# Substitutions in a minibinder against an RCK domain protein

The target is the RCK C-terminal domain-containing protein from Caldisericum exile.

Target sequence: MGVRTANRITSANILDYIENSPEIDLLEYKIIHKDLTGKTLLELALRKRFGVSVIATRRGEDLIVSPSAQEKFLEGDVIFIIGRTENSFAFKEALEK

Starting binder sequence: SYIKELKKELRKNPKAYEKFYEKILRTLKEDGIDKALDEILDKVFKDEPESAKEEWKEKIANQ

Predicted starting complex, target first:
């Protein structure tokens, strides 16, 4: 009961602000490369290597918010990544190889 | 787009939605994007009491 009626703040508002910010990118990436499959957030070291942070992972119908460093990525997962615009550009280029 | 589906999912799940906001705000603070963080807090909590905004500031400062 309370969960469905608790908040009037919508996720659309915060995401709209982020999408309009010149300093921040919110990106999505579907994991299709075998080199990424089965690795954890810790093993990939995305924050150290690229300055970006994984804020959520969608796996099928499940949304995993704030995945742990030990969370392994599976093929078909969609990871949602946030970072400074200049950092996310380098990250996108690294993944598009 | 997956972001469009993410927005839809967050609207259906208020608990995940609150955690998602918290993760975003904490990440901005950790990355030192102070101007955008302040702007987002002002916009998101525009129609809420100041205590709600301060409560969220404390949430993202304390782990």
């Amino acid at each position: 009961m309370g969960v469905r009626t608790a908040n009037r703040i919508t996720s659309a508002n915060i995401l709209d602000y982020i999408e309009n910010s010149p300093e921040i990118d919110l990106l999505e990436y579907k994991i299709i490369h075998k080199d990424l499959t089965g690795k954890t957030l810790l093993e990939l070291a995305l924050r150290k290597r690229f300055g970006v942070s994984v804020i959520a992972t969608r796996r099928g119908e499940d949304l995993i918010v704030s995945p742990s460093a030990q969370e392994k990525f599976l093929e078909g997962d969609v990871i949602f990544i946030i970072g400074r615009t200049e950092n996310s550009f380098a990250f996108k280029e690294a993944l598009e190889k | 787009s997956y972001i469009k589906e993410l927005k839809k999912e967050l609207r259906k799940n208020p608990k995940a939605y609150e955690k998602f906001y918290e993760k975003i705000l904490r990440t901005l603070k950790e990355d030192g994007i102070d101007k955008a963080l302040d702007e987002i807090l002002d916009k998101v909590f525009k129609d809420e009491p100041e205590s709600a905004k301060e409560e969220w500031k404390e949430k993202i400062a304390n782990q």

All structures and effects on binding described here are computed predictions, not laboratory measurements.

## Phe20 to Leu

Does changing the binder's Phe20 to Leu do anything to binding at all?

Prediction: Yes, it strengthens modelled binding. In helix 2, Phe20 lies against the target's Leu15, Ile55 and Ala56. Leucine keeps Ile55 and trades the other two for Val65, while binder Leu10 takes up target Leu15 and binder Glu9 gains a salt bridge to target Arg58. The smaller hydrophobic side chain may let the helices settle more comfortably on this nonpolar patch. This mutant becomes the current lead.

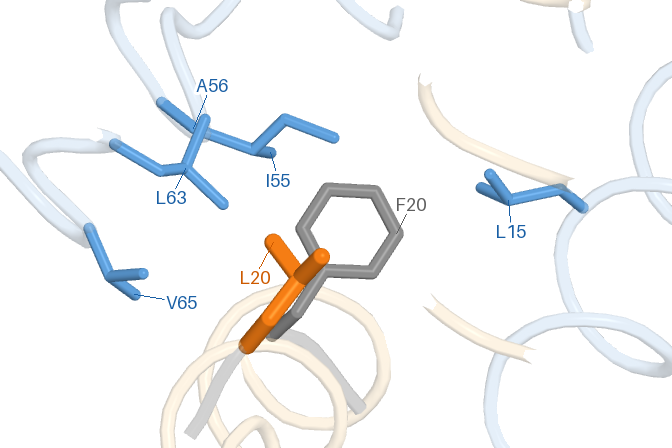
Phe20 to Leu, with the old side chain gray, the new one orange, and target Leu15, Ile55, Ala56, Leu63 and Val65 blue. Only one of the repeated predictions is pictured each time, with dashes for its possible hydrogen bonds; the discussion ignores those that don't recur across predictions.

## Arg11 to Tyr, Leu20 to Lys, Leu28 to Val

Are these substitutions together neutral as far as binding goes?

Prediction: No, they are severely detrimental. In the lead, binder Arg11 pairs with target Asp16, Leu20 touches target Ile55 and Val65, and Leu28 meets target Ile24. The mutant cannot be placed reliably on the target, so its contacts are unknown. Burying a charge at position 20 is a plausible cause, but no substitution is isolated.

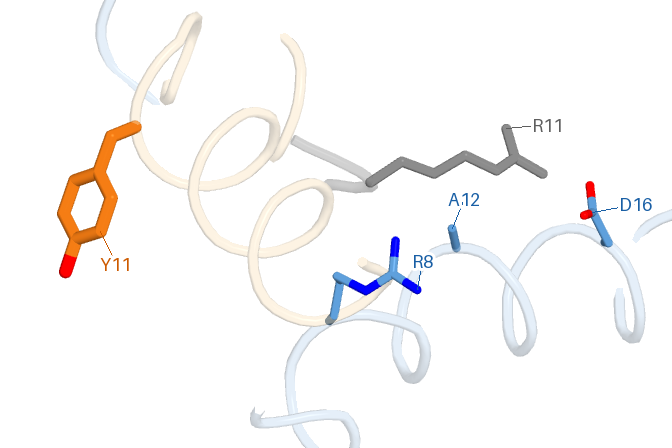
Arg11 to Tyr, overlaid on the lead's pose, near target Arg8, Ala12 and Asp16.

## Glu9 to Lys

Is the Glu9 to Lys mutant worse at binding than the current lead?

Prediction: No, it is about equivalent. This helix 1 position loses its salt bridge to target Arg58, but lysine hydrogen-bonds to the backbone of target Glu61 and rests on Leu63. The exchange seems to balance out, and the lead keeps Glu9.

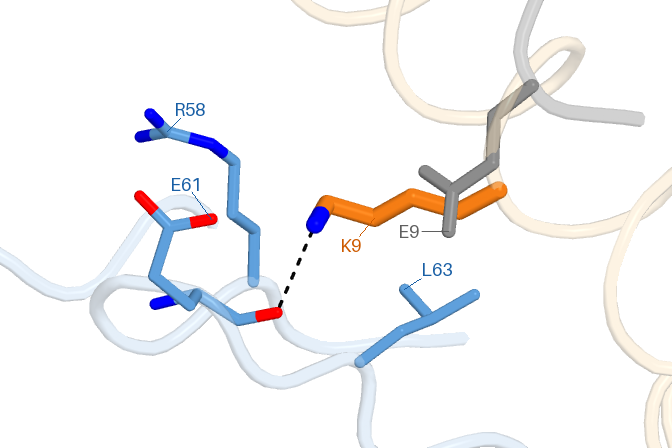
Glu9 to Lys beside target Arg58, Glu61 and Leu63.

## Lys7 to Leu

Does Lys7 to Leu reduce the binder's affinity?

Prediction: Yes, computed affinity decreases. Lys7, in helix 1, leans on target Leu15 and forms salt bridges with target Asp16 and Glu19. Leucine preserves only the nonpolar contact, which suggests that the positive charge matters. Lys7 stays.

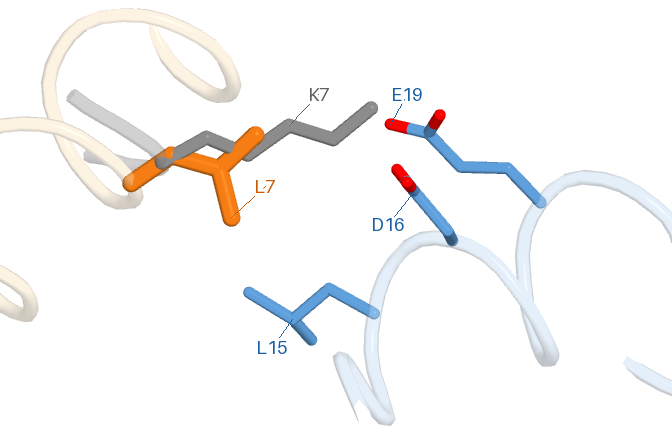
Lys7 to Leu beside target Leu15, Asp16 and Glu19.

## Lys19 to Glu

True or false: Lys19 to Glu makes a weaker binder.

Prediction: False; modelled binding barely shifts. Lys19, in helix 2, only grazes target Val65, and glutamate sits more fully against it. Neither forms a salt bridge with the target, which may be why reversing the charge is tolerated. The lead is unchanged.

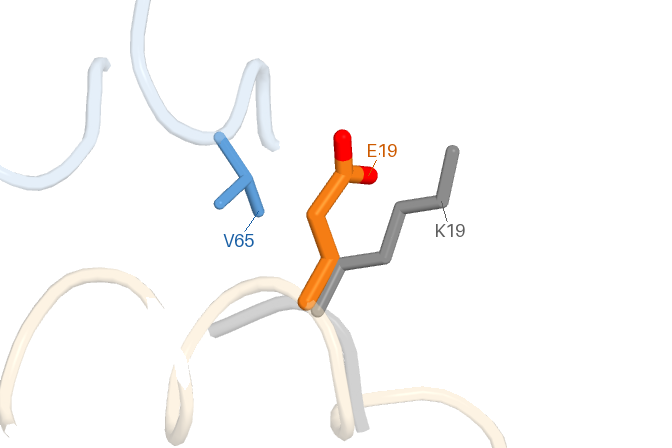
Lys19 to Glu beside target Val65.

## Tyr2 to Glu, Tyr17 to Ala, Ile24 to Val

Is this combination an upgrade over the current lead?

Prediction: No, it is a sideways move. Binder Glu2 retains tyrosine's contacts with target Glu28, Val78 and Phe80 and adds a salt bridge to Arg58. In helix 2, Ala17 gives up target Leu63, while Val24 adds target Ile18 and Ile82 to the existing Ile14 and Ile55. Binder Gly32 loses its backbone hydrogen bond to target Arg84. Gains and losses may cancel, and the mutant is set aside.

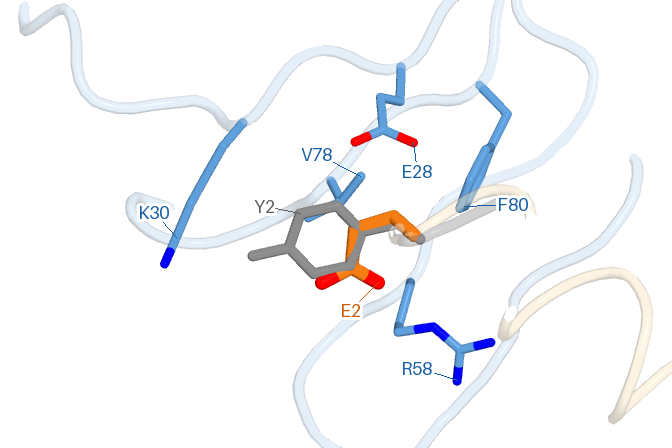
Tyr2 to Glu among target Glu28, Lys30, Arg58, Val78 and Phe80.

## Pro14 to Ser, Lys15 to Tyr, Ala36 to Ile

Do these substitutions do anything to binding?

Prediction: Not really, they are neutral together. Binder positions 14 and 15 let go of the target's Asn7 and Arg8, leaving Tyr15 just brushing target Arg4. In helix 3, Ile36 keeps alanine's contact with target Tyr17 and also reaches target Ile24, perhaps offsetting that loss. The lead stands.

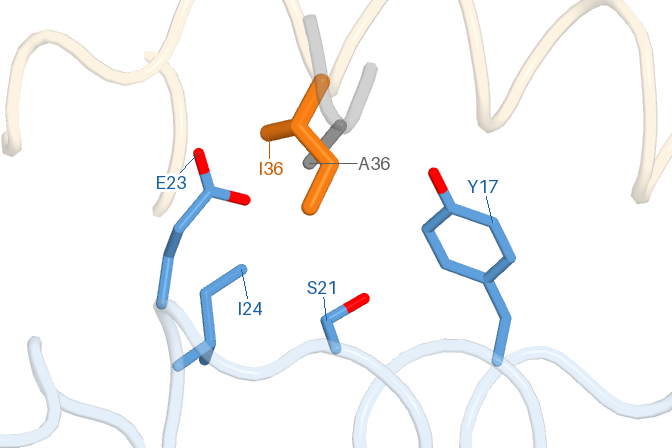
Ala36 to Ile near target Tyr17, Ser21, Glu23 and Ile24.

## Tyr2 to Asp, Lys23 to Arg

Is this pair a neutral change for binding?

Prediction: Yes, about neutral. Binder Asp2 keeps the backbone hydrogen bond to target Glu28 and the contacts with Val78 and Phe80, though its charge now sits near Glu28's like charge. Binder Arg23 stays on target Ile55, exchanging a contact with Ser66 for a hydrogen bond to the Val54 backbone. The effects could be small or opposed. Neither substitution is kept.

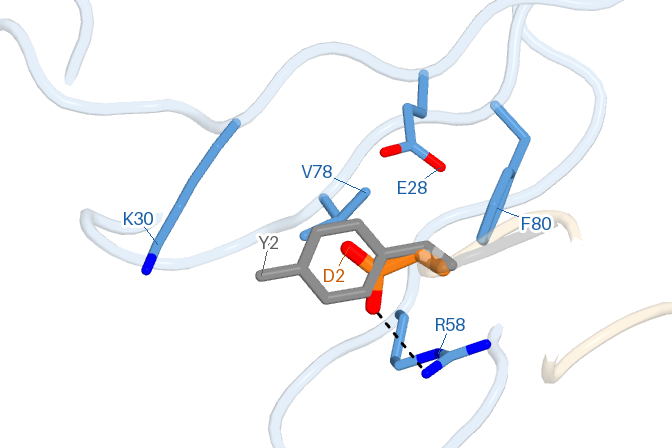
Tyr2 to Asp among target Glu28, Lys30, Arg58, Val78 and Phe80.

## Ile24 to Val, Ala36 to Leu

Is this mutant worse at binding than the current lead?

Prediction: No, it is expected to bind better. Although smaller than isoleucine, binder Val24 touches target Ile18 and Ile82 as well as Ile14 and Ile55, perhaps by letting helix 2 seat closer. Binder position 36 shifts from target Tyr17 to Ser21. Val24 has already appeared in a neutral combination and Leu36 is not tested alone, so the credit belongs to the pair. Both enter the current lead.

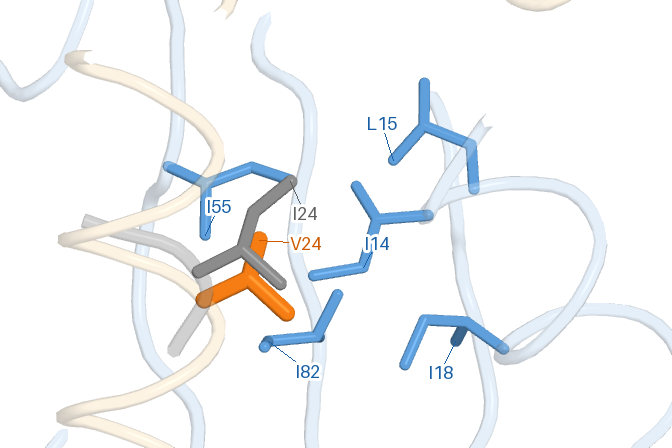
Ile24 to Val among target Ile14, Leu15, Ile18, Ile55 and Ile82.

## Tyr2 to Glu, Leu6 to Met

Do these helix 1 substitutions reduce affinity?

Prediction: No, computed affinity seems steady. Binder Glu2 again adds a salt bridge to target Arg58. Met6 holds leucine's contacts with target Leu63 and Phe80 but loses Leu15, so another nonpolar side chain of similar size appears acceptable here. The lead does not change.

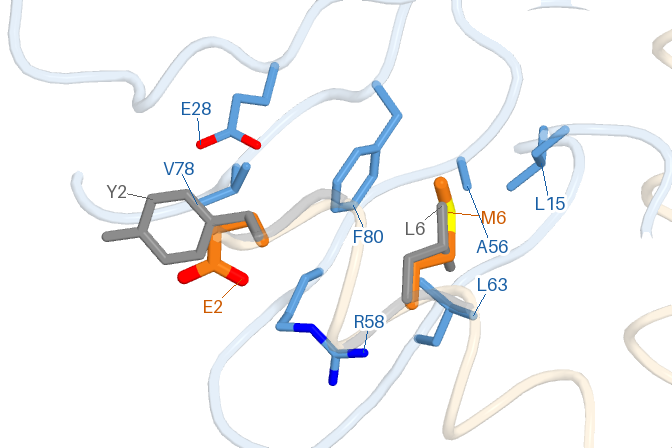
Tyr2 to Glu and Leu6 to Met near target Leu15, Glu28, Arg58, Leu63 and Phe80.

## Tyr2 to Glu

True or false: Tyr2 to Glu alone makes a weaker binder.

Prediction: False; modelled binding hardly moves. The contacts with target Glu28, Val78 and Phe80 persist, and the added salt bridge to Arg58 brings no net benefit. It may merely repay the loss of the ring or the cost of drawing a charge out of water. Tyr2 stays.

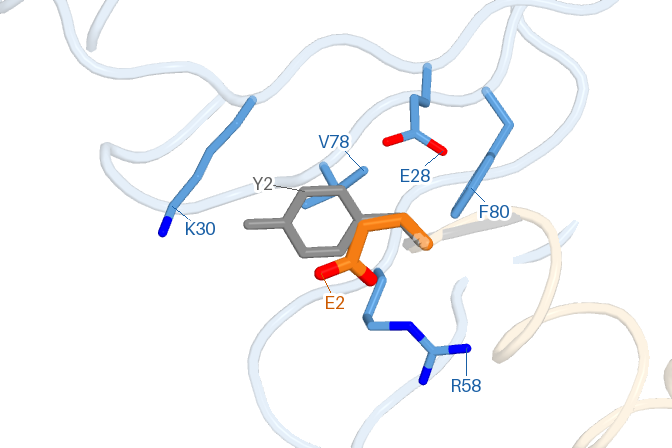
Tyr2 to Glu beside target Glu28, Lys30, Arg58, Val78 and Phe80.

## Glu5 to Lys

Is Glu5 to Lys an upgrade over the current lead?

Prediction: No, it is a downgrade. Glu5, in helix 1, scarcely reaches target Arg58, but lysine puts a positive charge close to that arginine. Repulsion is the likely explanation, since charges interact without direct contact. Binder Tyr17 also loses a hydrogen bond to the backbone of target Ala12. Glu5 is retained.

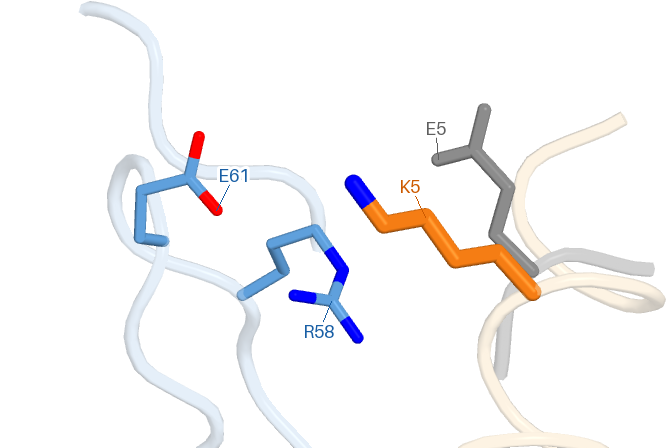
Glu5 to Lys near target Arg58 and Glu61.

## Lys7 to Tyr, Ala16 to Phe, Gly32 to Asp

Does this combination affect binding at all?

Prediction: Yes, it greatly weakens modelled binding. Binder Tyr7 still touches target Leu15 and hydrogen-bonds to Asp16, but the salt bridges to Asp16 and Glu19 are gone. Binder Phe16 presses on target Leu63 and Val65, where alanine only skims Val65, and Asp32 preserves the loop's backbone bond to target Arg84. Losing the charge at position 7 fits the Lys7 to Leu result, though added bulk or the loss of a flexible glycine could contribute. The mutant is dropped.

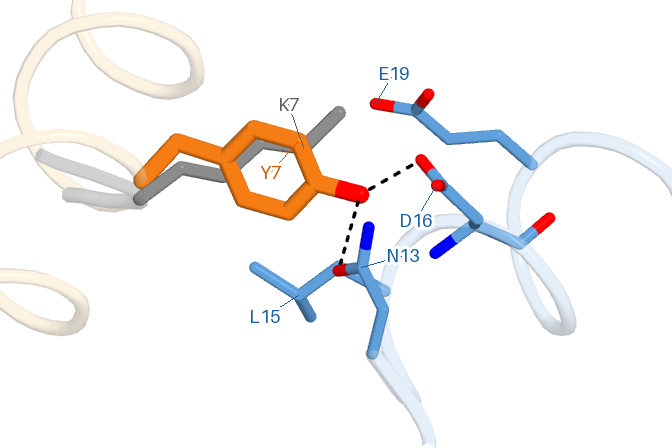
Lys7 to Tyr near target Asn13, Leu15, Asp16 and Glu19.

## Tyr2 to Arg

Is Tyr2 to Arg neutral as far as binding goes?

Prediction: No, it is detrimental. Arginine still lies against target Glu28, Val78 and Phe80, but it approaches the positive Lys30, and the backbone hydrogen bond to Glu28 disappears. Tyrosine, glutamate and aspartate all keep that bond, so its loss, the repulsion or both probably explain the difference. The lead keeps Tyr2.

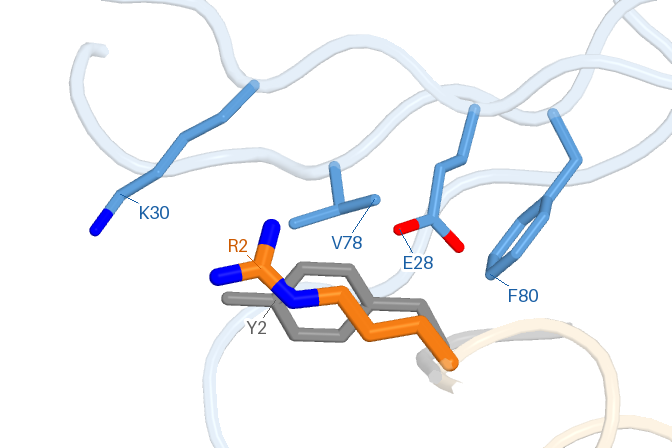
Tyr2 to Arg among target Glu28, Lys30, Val78 and Phe80.

## Tyr17 to Leu

Is the Tyr17 to Leu mutant worse at binding than the current lead?

Prediction: No, it is roughly equivalent. In this lead, binder Tyr17 touches target Ile9, Thr10, Asn13 and Ile14 and hydrogen-bonds to the backbone of Ala12 and Ile14. Leucine touches only Thr10 and Ala12. Binder Tyr21 picks up a bond to the target's Ile14 backbone, which may compensate. Leucine is not adopted.

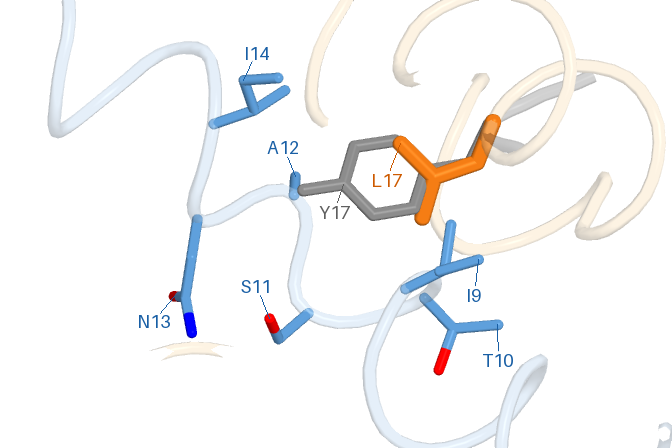
Tyr17 to Leu beside the target segment from Ile9 to Ile14.

## Tyr21 to Met, Thr27 to Val, Lys29 to His

Do these helix 2 substitutions reduce affinity?

Prediction: No, computed affinity increases. Binder Met21 maintains tyrosine's contacts with target Ile9 and Ile14. Val27 keeps target Ile82 and adds Ser53, while position 29 has no stable target contact before or after. Replacing threonine's hydroxyl with a methyl group plausibly suits the nonpolar Ile82, but the contributions cannot be separated. All three join the current lead.

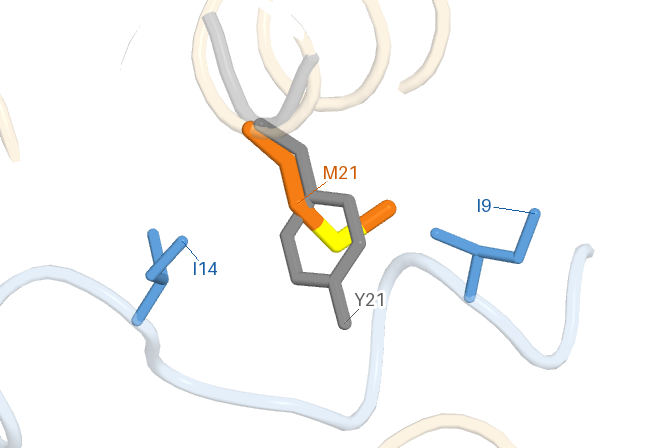
Tyr21 to Met beside target Ile9 and Ile14.

## Tyr17 to Ala

True or false: Tyr17 to Ala makes a weaker binder.

Prediction: False, it is modelled as a stronger binder. Tyrosine's contacts with target Ile9, Thr10, Ala12 and Ile14, hydrogen bonds included, give way to a contact with Ser11. Binder Met21 moves from target Ile9 to Thr10 and Ser11, and binder Leu10 regains target Leu15. Removing the ring may let this target segment fit more easily, though the contacts alone do not explain the gain. Ala17 also appears in an earlier neutral combination, so its benefit may depend on its neighbours. It is carried forward.

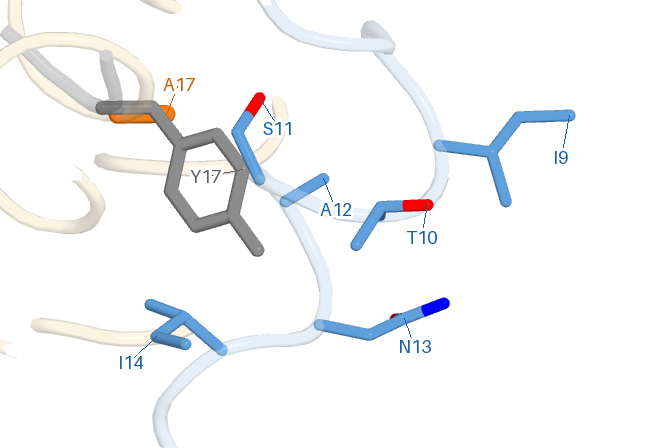
Tyr17 to Ala beside the target segment from Ile9 to Ile14.

## The resulting design

The best design combines Tyr17 to Ala, Phe20 to Leu, Tyr21 to Met, Ile24 to Val, Thr27 to Val, Lys29 to His and Ala36 to Leu. It is predicted to bind far better than the start, with a confidently modelled interface.

Final binder sequence: SYIKELKKELRKNPKAAEKLMEKVLRVLHEDGIDKLLDEILDKVFKDEPESAKEEWKEKIANQ

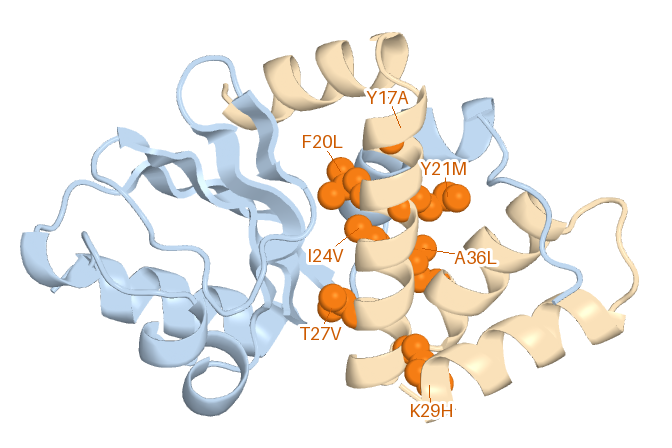
The final complex, with the target pale blue, the binder pale orange and the side chains that differ from the start as orange spheres.

## What this target wants from a binder

Along helix 2, the predictions favor nonpolar side chains without rings. Binder Leu20, Val24 and Val27 cover the target's Ile14, Leu15, Ile18, Ile55, Val65 and Ile82, while Ala17 and Met21 meet the segment around target Ser11. Only Leu20 and Ala17 show gains in isolation. In helix 3, Leu36 and Ile40 extend the nonpolar surface to target Tyr17.

In helix 1, they favor hydrophobic contact with target Phe80 through Ile3 and Leu6, and a position 2 that preserves the backbone bond to target Glu28, as tyrosine and the acidic residues do. Complementary charges surround this core: binder Lys7 with target Asp16 and Glu19, the replaceable Glu9 with target Arg58, and the untested Glu30 and Asp31 with target Arg47.

The predictions disfavor removing the charge at binder position 7, placing a positive charge at 2 or 5 and, less certainly, burying one at 20. They also give no assurance that a larger side chain or an extra salt bridge helps.